User: How does a small helical binder grip a surface that mixes greasy side chains with charges, polar groups and exposed backbone, when every polar group it buries must give up water? The target is a diacylglyceryl transferase from Alphaproteobacteria, possibly just one domain of it, and the binder is a 76-residue minibinder.

Target: MALSNLYNQKSENPLDILEEMISLKRWPCSRSNNDELVSEIQSKLCAYRLYFAWSKEINAVSLTISLDLKIPESMKDAIFKLLCLINENLWLGHFDVTSKNGILAYRNTYIIGNEKSHNINILEDIIDIGITECEKFYPSFQMVLWENYEAERAIETCLLETKGSA

Starting binder: GKDYNNLSFDEFVAVMKEIAKELGDDDDPFTLDDYRILYNYYRALAASDGKPLTEDDLESFYNSFRSFVLRKRARQ

Expert: It has to cover the nonpolar patches while offering partners to the polar groups nearby. All the structures and binding outcomes discussed here come from computation, not measurement.

User: Phe68, in the binder's third helix, rests against target Gln142, Trp146 and Glu147. Does threonine in place of Phe68 make the binder less effective?

Expert: Yes, it is predicted to bind less well. Threonine still touches Trp146 and Glu147 and hydrogen-bonds to Gln142, while binder Arg71 gains a salt bridge to Glu147. These polar additions probably cannot replace the ring's broad surface.

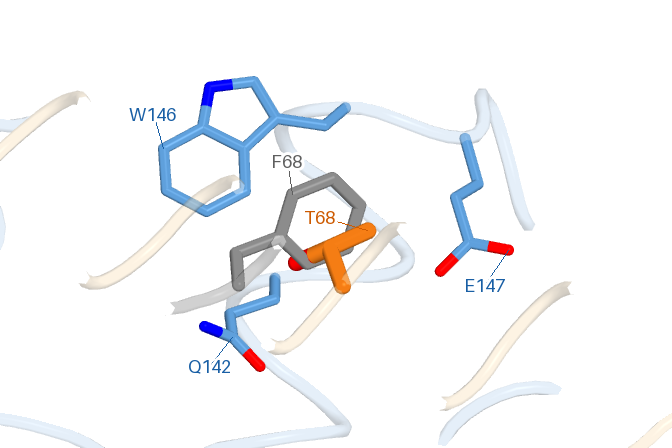
Threonine in place of Phe68 near target Gln142, Trp146 and Glu147, with the old side chain gray, the new one orange and target residues blue. Here and below, any dashes link polar atoms that lie close in one sampled model; only those that persist from model to model count as bonds in the text.

User: Ala44, in the binder's second helix, touches target Pro72. Is isoleucine in place of Ala44 likely to strengthen binding?

Expert: No, it is predicted to be neutral. Isoleucine also sits on Pro72, and binder Ser64 picks up hydrogen bonds to target Tyr138 and Gln142. The extra bulk finds no new partner, and the starting binder remains the working design.

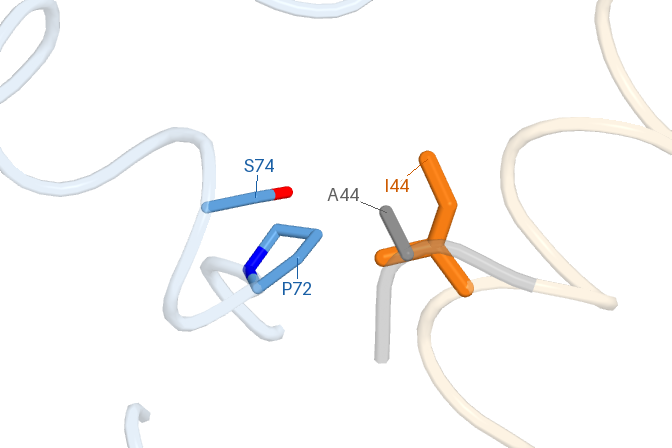
Isoleucine in place of Ala44, beside target Pro72 and Ser74.

User: Does leucine in place of Ala44 improve the fit against that same proline?

Expert: No, computed binding is essentially unchanged. Leucine keeps the Pro72 contact, the same Ser64 bonds appear, and binder Ser60 bonds to the backbone of target Asp68. A larger hydrocarbon seems to offer little here, however it branches.

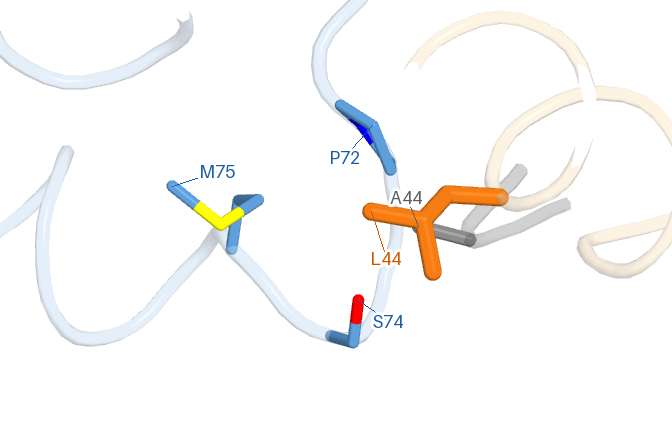
Leucine in place of Ala44, with target Pro72, Ser74 and Met75.

User: In the working design, third-helix Ser64 only grazes target Asp68, Leu69, Tyr138, Gln142 and Trp146. Is leucine in place of Ser64 a gain, a loss or a wash?

Expert: A predicted wash. Leucine nestles against target Cys46 and Leu69, and binder Ser67 bonds to the backbone of target Lys44. The new nonpolar contact may be offset by putting a greasy group among polar neighbors.

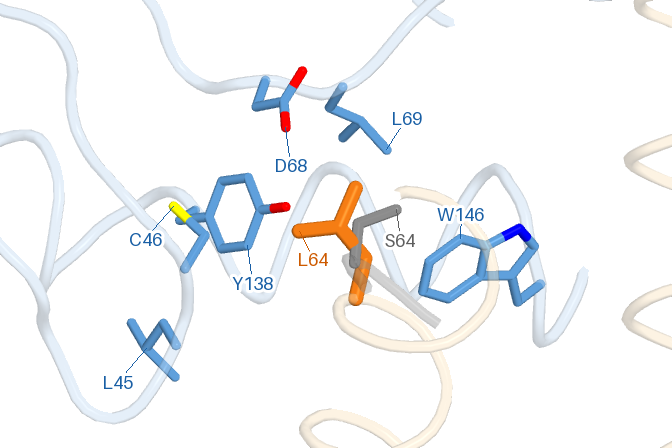
Leucine in place of Ser64, among target residues including Cys46, Leu69, Tyr138 and Trp146.

User: The binder's Leu45, in the second helix, lies against target Lys70 and Pro72. What does tyrosine in place of Leu45 do to binding?

Expert: Predicted binding becomes weaker. Tyrosine touches the same residues, so the contacts alone don't explain it. A flat, rigid ring may fit this spot less comfortably than leucine.

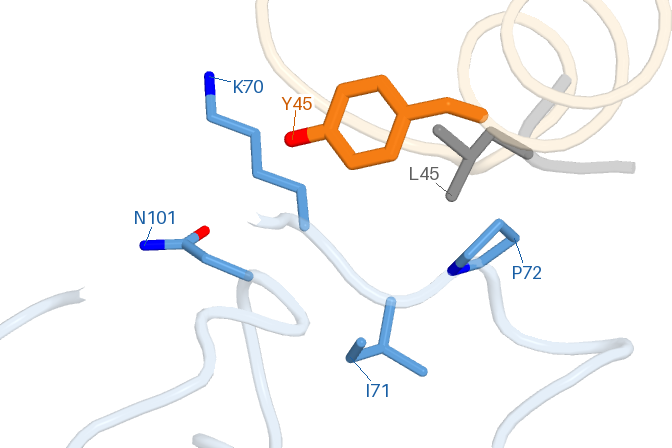
Tyrosine in place of binder Leu45, near target Lys70, Ile71, Pro72 and Asn101.

User: Tyr41, on the same binder helix, hydrogen-bonds to the backbone of target Lys70 and leans on Pro72 and Trp146. Does asparagine in place of Tyr41 make the binder less effective?

Expert: Yes, far less effective in the prediction. This variant has no reliably placed complex, so its contacts cannot be read. Asparagine is probably too short to span the target's loop and helix as tyrosine does.

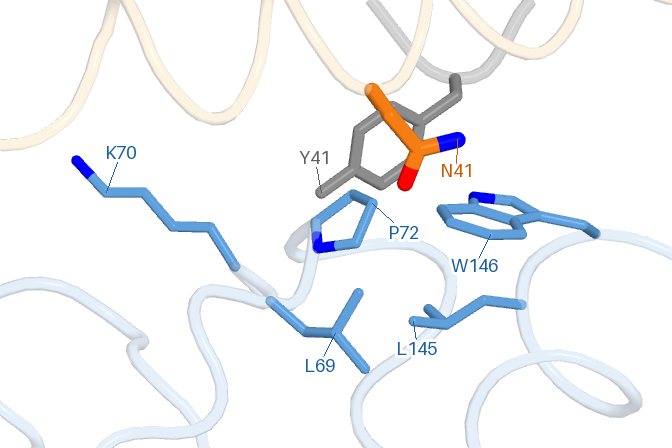
Asparagine in place of Tyr41, with target residues including Lys70, Pro72 and Trp146.

User: Ser67, in the binder's third helix, hydrogen-bonds to the backbone of the target's Leu45. Is glutamine in place of Ser67 likely to strengthen binding?

Expert: No, the predicted effect is neutral. Glutamine loses that bond and only brushes target Lys44 and Leu45. The bond may be worth little, as is common where water competes for the same groups.

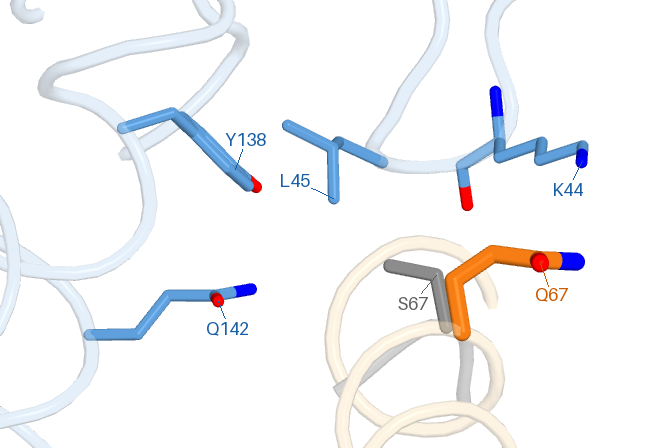
Glutamine in place of Ser67, near target Lys44, Leu45, Tyr138 and Gln142.

User: Binder Ala44 still has only its contact with target Pro72. Does aspartate in place of Ala44 improve complementarity?

Expert: Yes, predicted binding improves, and this variant becomes the working design. Aspartate keeps the proline contact and adds a hydrogen bond to target Ser74. Binder Ser64 also bonds to target Tyr138 and Gln142, but it does so with isoleucine or leucine at 44 too, without benefit. That makes the bond to Ser74 the likelier cause.

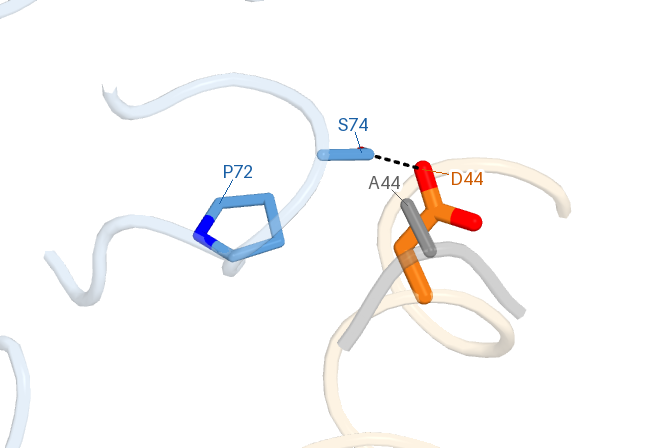
Aspartate in place of Ala44, beside target Pro72 and Ser74.

User: In this working design, binder Ser67 hydrogen-bonds to target Gln142. Threonine in place of Ser67: gain, loss or wash?

Expert: A wash, as modelled. Threonine keeps that bond, touches the target's Leu45 and bonds to its backbone. As with glutamine, the details at this position seem to matter little, and serine stays.

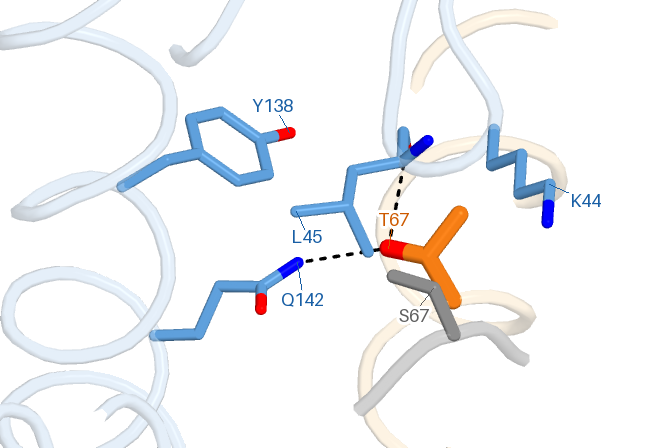
Threonine in place of Ser67, with target Lys44, Leu45, Tyr138 and Gln142.

User: What follows from tryptophan in place of Leu45, the binder residue lying on target Lys70 and Pro72?

Expert: Binding is predicted to become much weaker. Tryptophan adds a contact with target Ile71, but binder Ser64 loses its bond to Gln142, and binder Arg71 loses a salt bridge that the working design makes with Glu161. Together with tyrosine, this suggests that bulky rings here push the binder out of position.

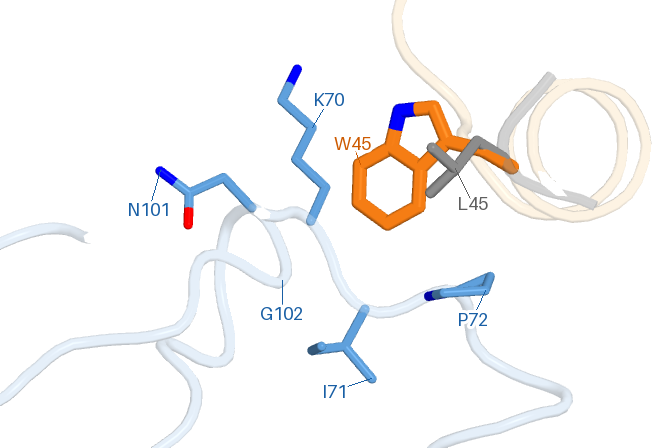
Tryptophan in place of binder Leu45, near target Lys70, Ile71, Pro72, Asn101 and Gly102.

User: Phe65, in the binder's third helix, presses on target Trp146. Does leucine in place of Phe65 make the binder less effective?

Expert: Yes, by a large predicted margin. Leucine hardly reaches Trp146, and binder Ser64 loses its bond to target Gln142. Binder Leu38 comes into contact with the tryptophan without making up the loss. Being hydrophobic is apparently not enough without the ring's reach.

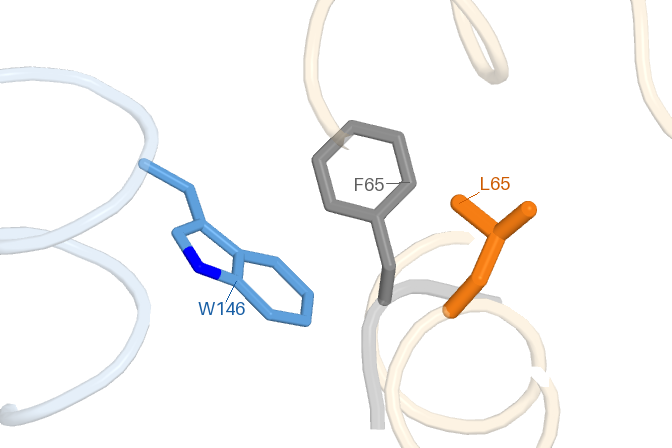
Leucine in place of Phe65, next to target Trp146.

User: Asp49, in a binder loop, just skims target Lys70. Is glutamine in place of Asp49 likely to strengthen binding?

Expert: No, it is expected to be neutral. Glutamine makes only glancing contact with target Lys70 and Asn101. The position seems too peripheral for its charge to count for much.

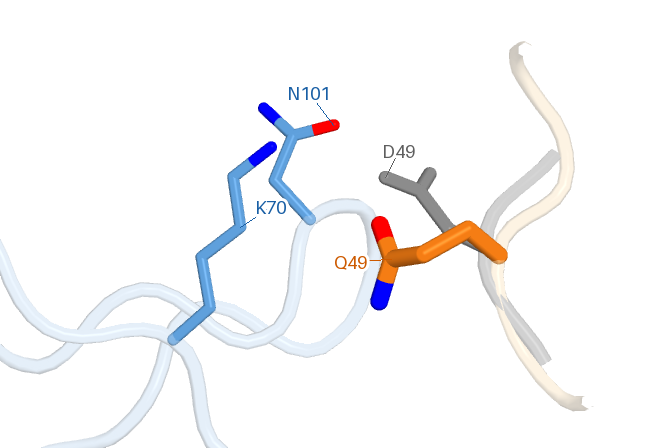
Glutamine in place of Asp49, near target Lys70 and Asn101.

User: Ser60, in the binder's third helix, hydrogen-bonds to target Asp68. Does tyrosine in place of Ser60 improve the fit?

Expert: No, modelled binding worsens. Tyrosine lies against Asp68 without the bond, and the salt bridge from binder Arg71 to target Glu161 disappears. Covering a carboxylate while removing its partner is probably costly.

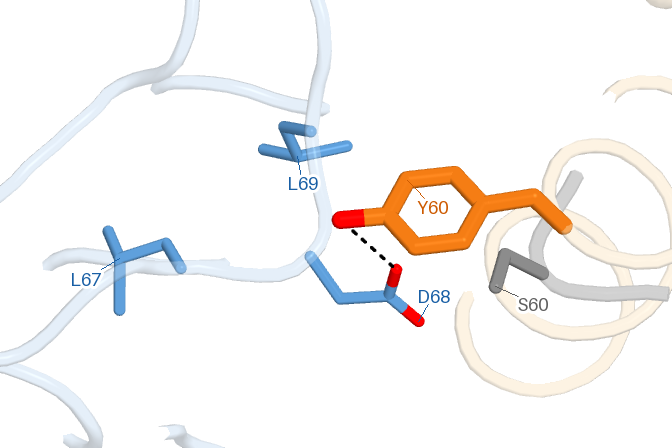
Tyrosine in place of Ser60, with target Leu67, Asp68 and Leu69.

User: Binder Asp44 touches target Pro72 and bonds to Ser74. Is arginine in place of Asp44 a gain, a loss or a wash?

Expert: A predicted loss. Arginine lies along target Pro72 and Met75 but gives up the Ser74 bond. This fits the other variants here: a short hydrogen-bond acceptor seems more useful than added bulk.

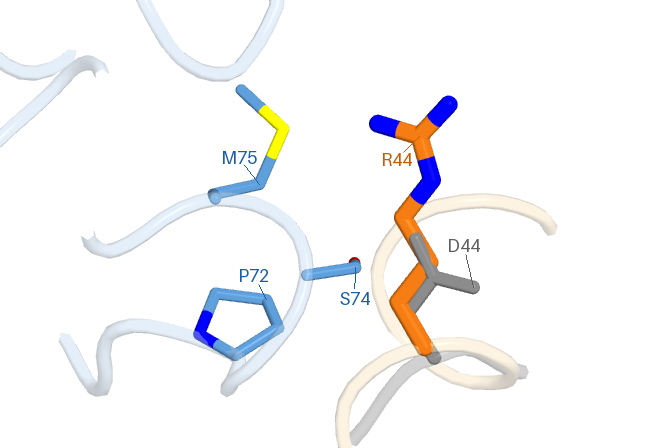
Arginine in place of Asp44, near target Pro72, Ser74 and Met75.

User: What happens with glycine in place of Phe65, the binder ring against target Trp146?

Expert: Computed binding becomes far weaker. Glycine scarcely meets Trp146. Binder Leu38 and Tyr41 gain contacts with target Trp146 and Leu145, respectively, but the links from binder Asp44 to Ser74, Ser64 to Gln142 and Arg71 to Glu161 all go. As with leucine, losing the ring probably unseats the interface, and glycine may also loosen the helix.

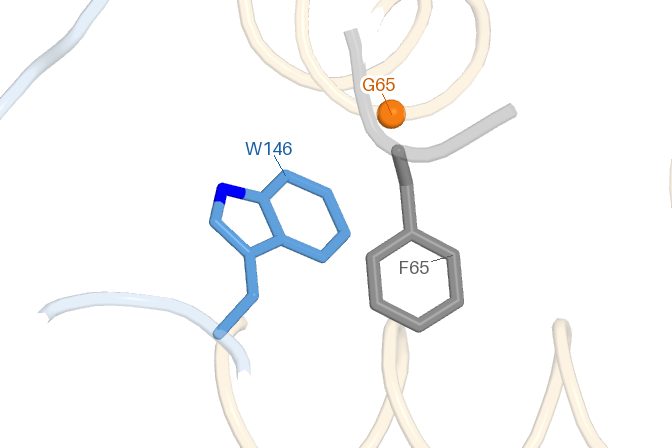
Glycine in place of Phe65, next to target Trp146.

User: Phe61, in the binder's third helix, has no consistent contact with the target. Does alanine in place of Phe61 make the binder less effective?

Expert: No, it is predicted to be more effective, and this variant becomes the working design, keeping Asp44. Alanine has no steady target contact either, but binder Tyr41 now reaches target Leu145. The effect is presumably indirect, perhaps letting the binder's helices settle differently, though the contacts don't establish that.

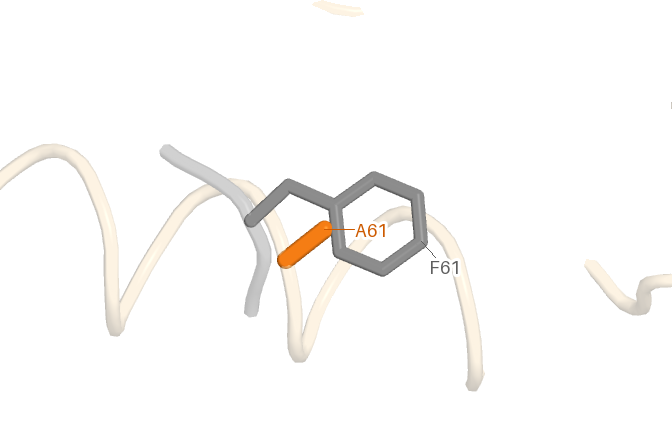
Alanine in place of Phe61, with no target residue close enough to draw.

User: Binder Ser64 now bonds to target Tyr138 and Gln142, also reaches Gln142 through its backbone, and touches Trp146. Is asparagine in place of Ser64 likely to strengthen binding?

Expert: No, it probably weakens it, according to the prediction. Asparagine keeps those contacts, adds a bond to Trp146 and touches target Leu69. Elsewhere, binder Leu38 meets Trp146 and binder Lys72 pairs with Glu147, but binder Ile37 leaves Trp146 and Ser67 stops resting on the target's Leu45. The extra bonds may not repay the rearrangement and the burial of an amide. Size alone is a doubtful explanation, since leucine is tolerated in the starting binder.

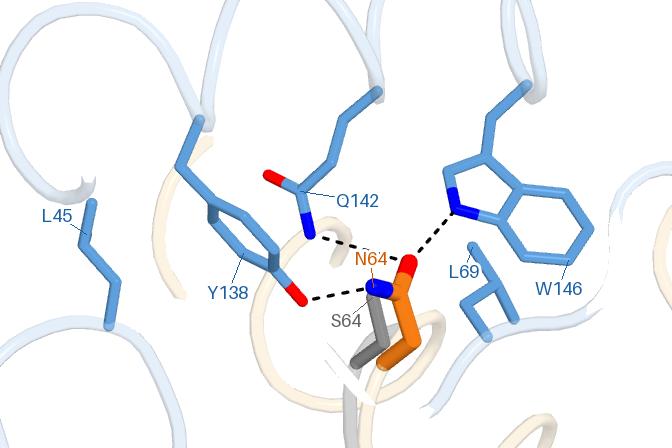
Asparagine in place of Ser64, among target Leu45, Leu69, Tyr138, Gln142 and Trp146.

User: Arg71, in the binder's third helix, now rests on target Pro139. Does lysine in place of Arg71 improve complementarity?

Expert: No, predicted binding worsens. Lysine only grazes target Leu45, Pro139 and Glu161. The charge is the same, so arginine's reach and broad, flat tip are probably what count.

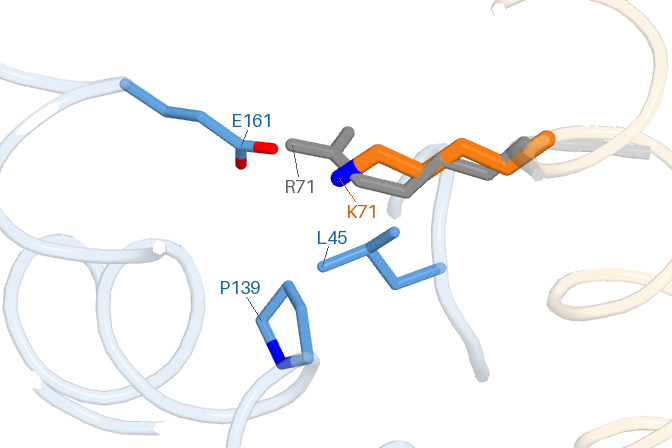
Lysine in place of Arg71, near target Leu45, Pro139 and Glu161.

User: Which design comes out best overall?

Expert: The one carrying aspartate in place of Ala44 and alanine in place of Phe61. It is predicted to bind far better than the starting binder, with a confidently modelled interface.

Final binder: GKDYNNLSFDEFVAVMKEIAKELGDDDDPFTLDDYRILYNYYRDLAASDGKPLTEDDLESAYNSFRSFVLRKRARQ

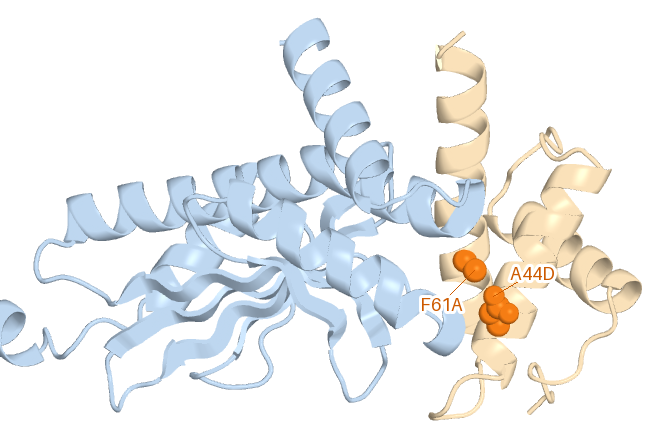
The whole final complex, with the target pale blue, the binder pale orange and the side chains that differ from the start as orange spheres.

User: So what does this target want from a binder?

Expert: The predictions favor aromatic rings around target Trp146, supplied by binder Tyr41, Phe65 and Phe68, with Tyr41 also reaching Pro72 and the backbone of Lys70. Around that core they favor leucine at binder position 45, aspartate at 44 for target Ser74, serine at 60 for Asp68, serine over asparagine at 64 for Tyr138 and Gln142, and arginine at 71 against Pro139. Alanine is preferred to phenylalanine at 61, while 49 and 67 tolerate the polar replacements tried. Binder Ile37, Ser48, Asp57 and Arg75 also meet the target, but no mutation tests them.

The predictions argue against shrinking the core aromatics, putting bulky rings at binder positions 45 or 60, swapping Asp44 for arginine, and assuming that more contacts mean a better fit.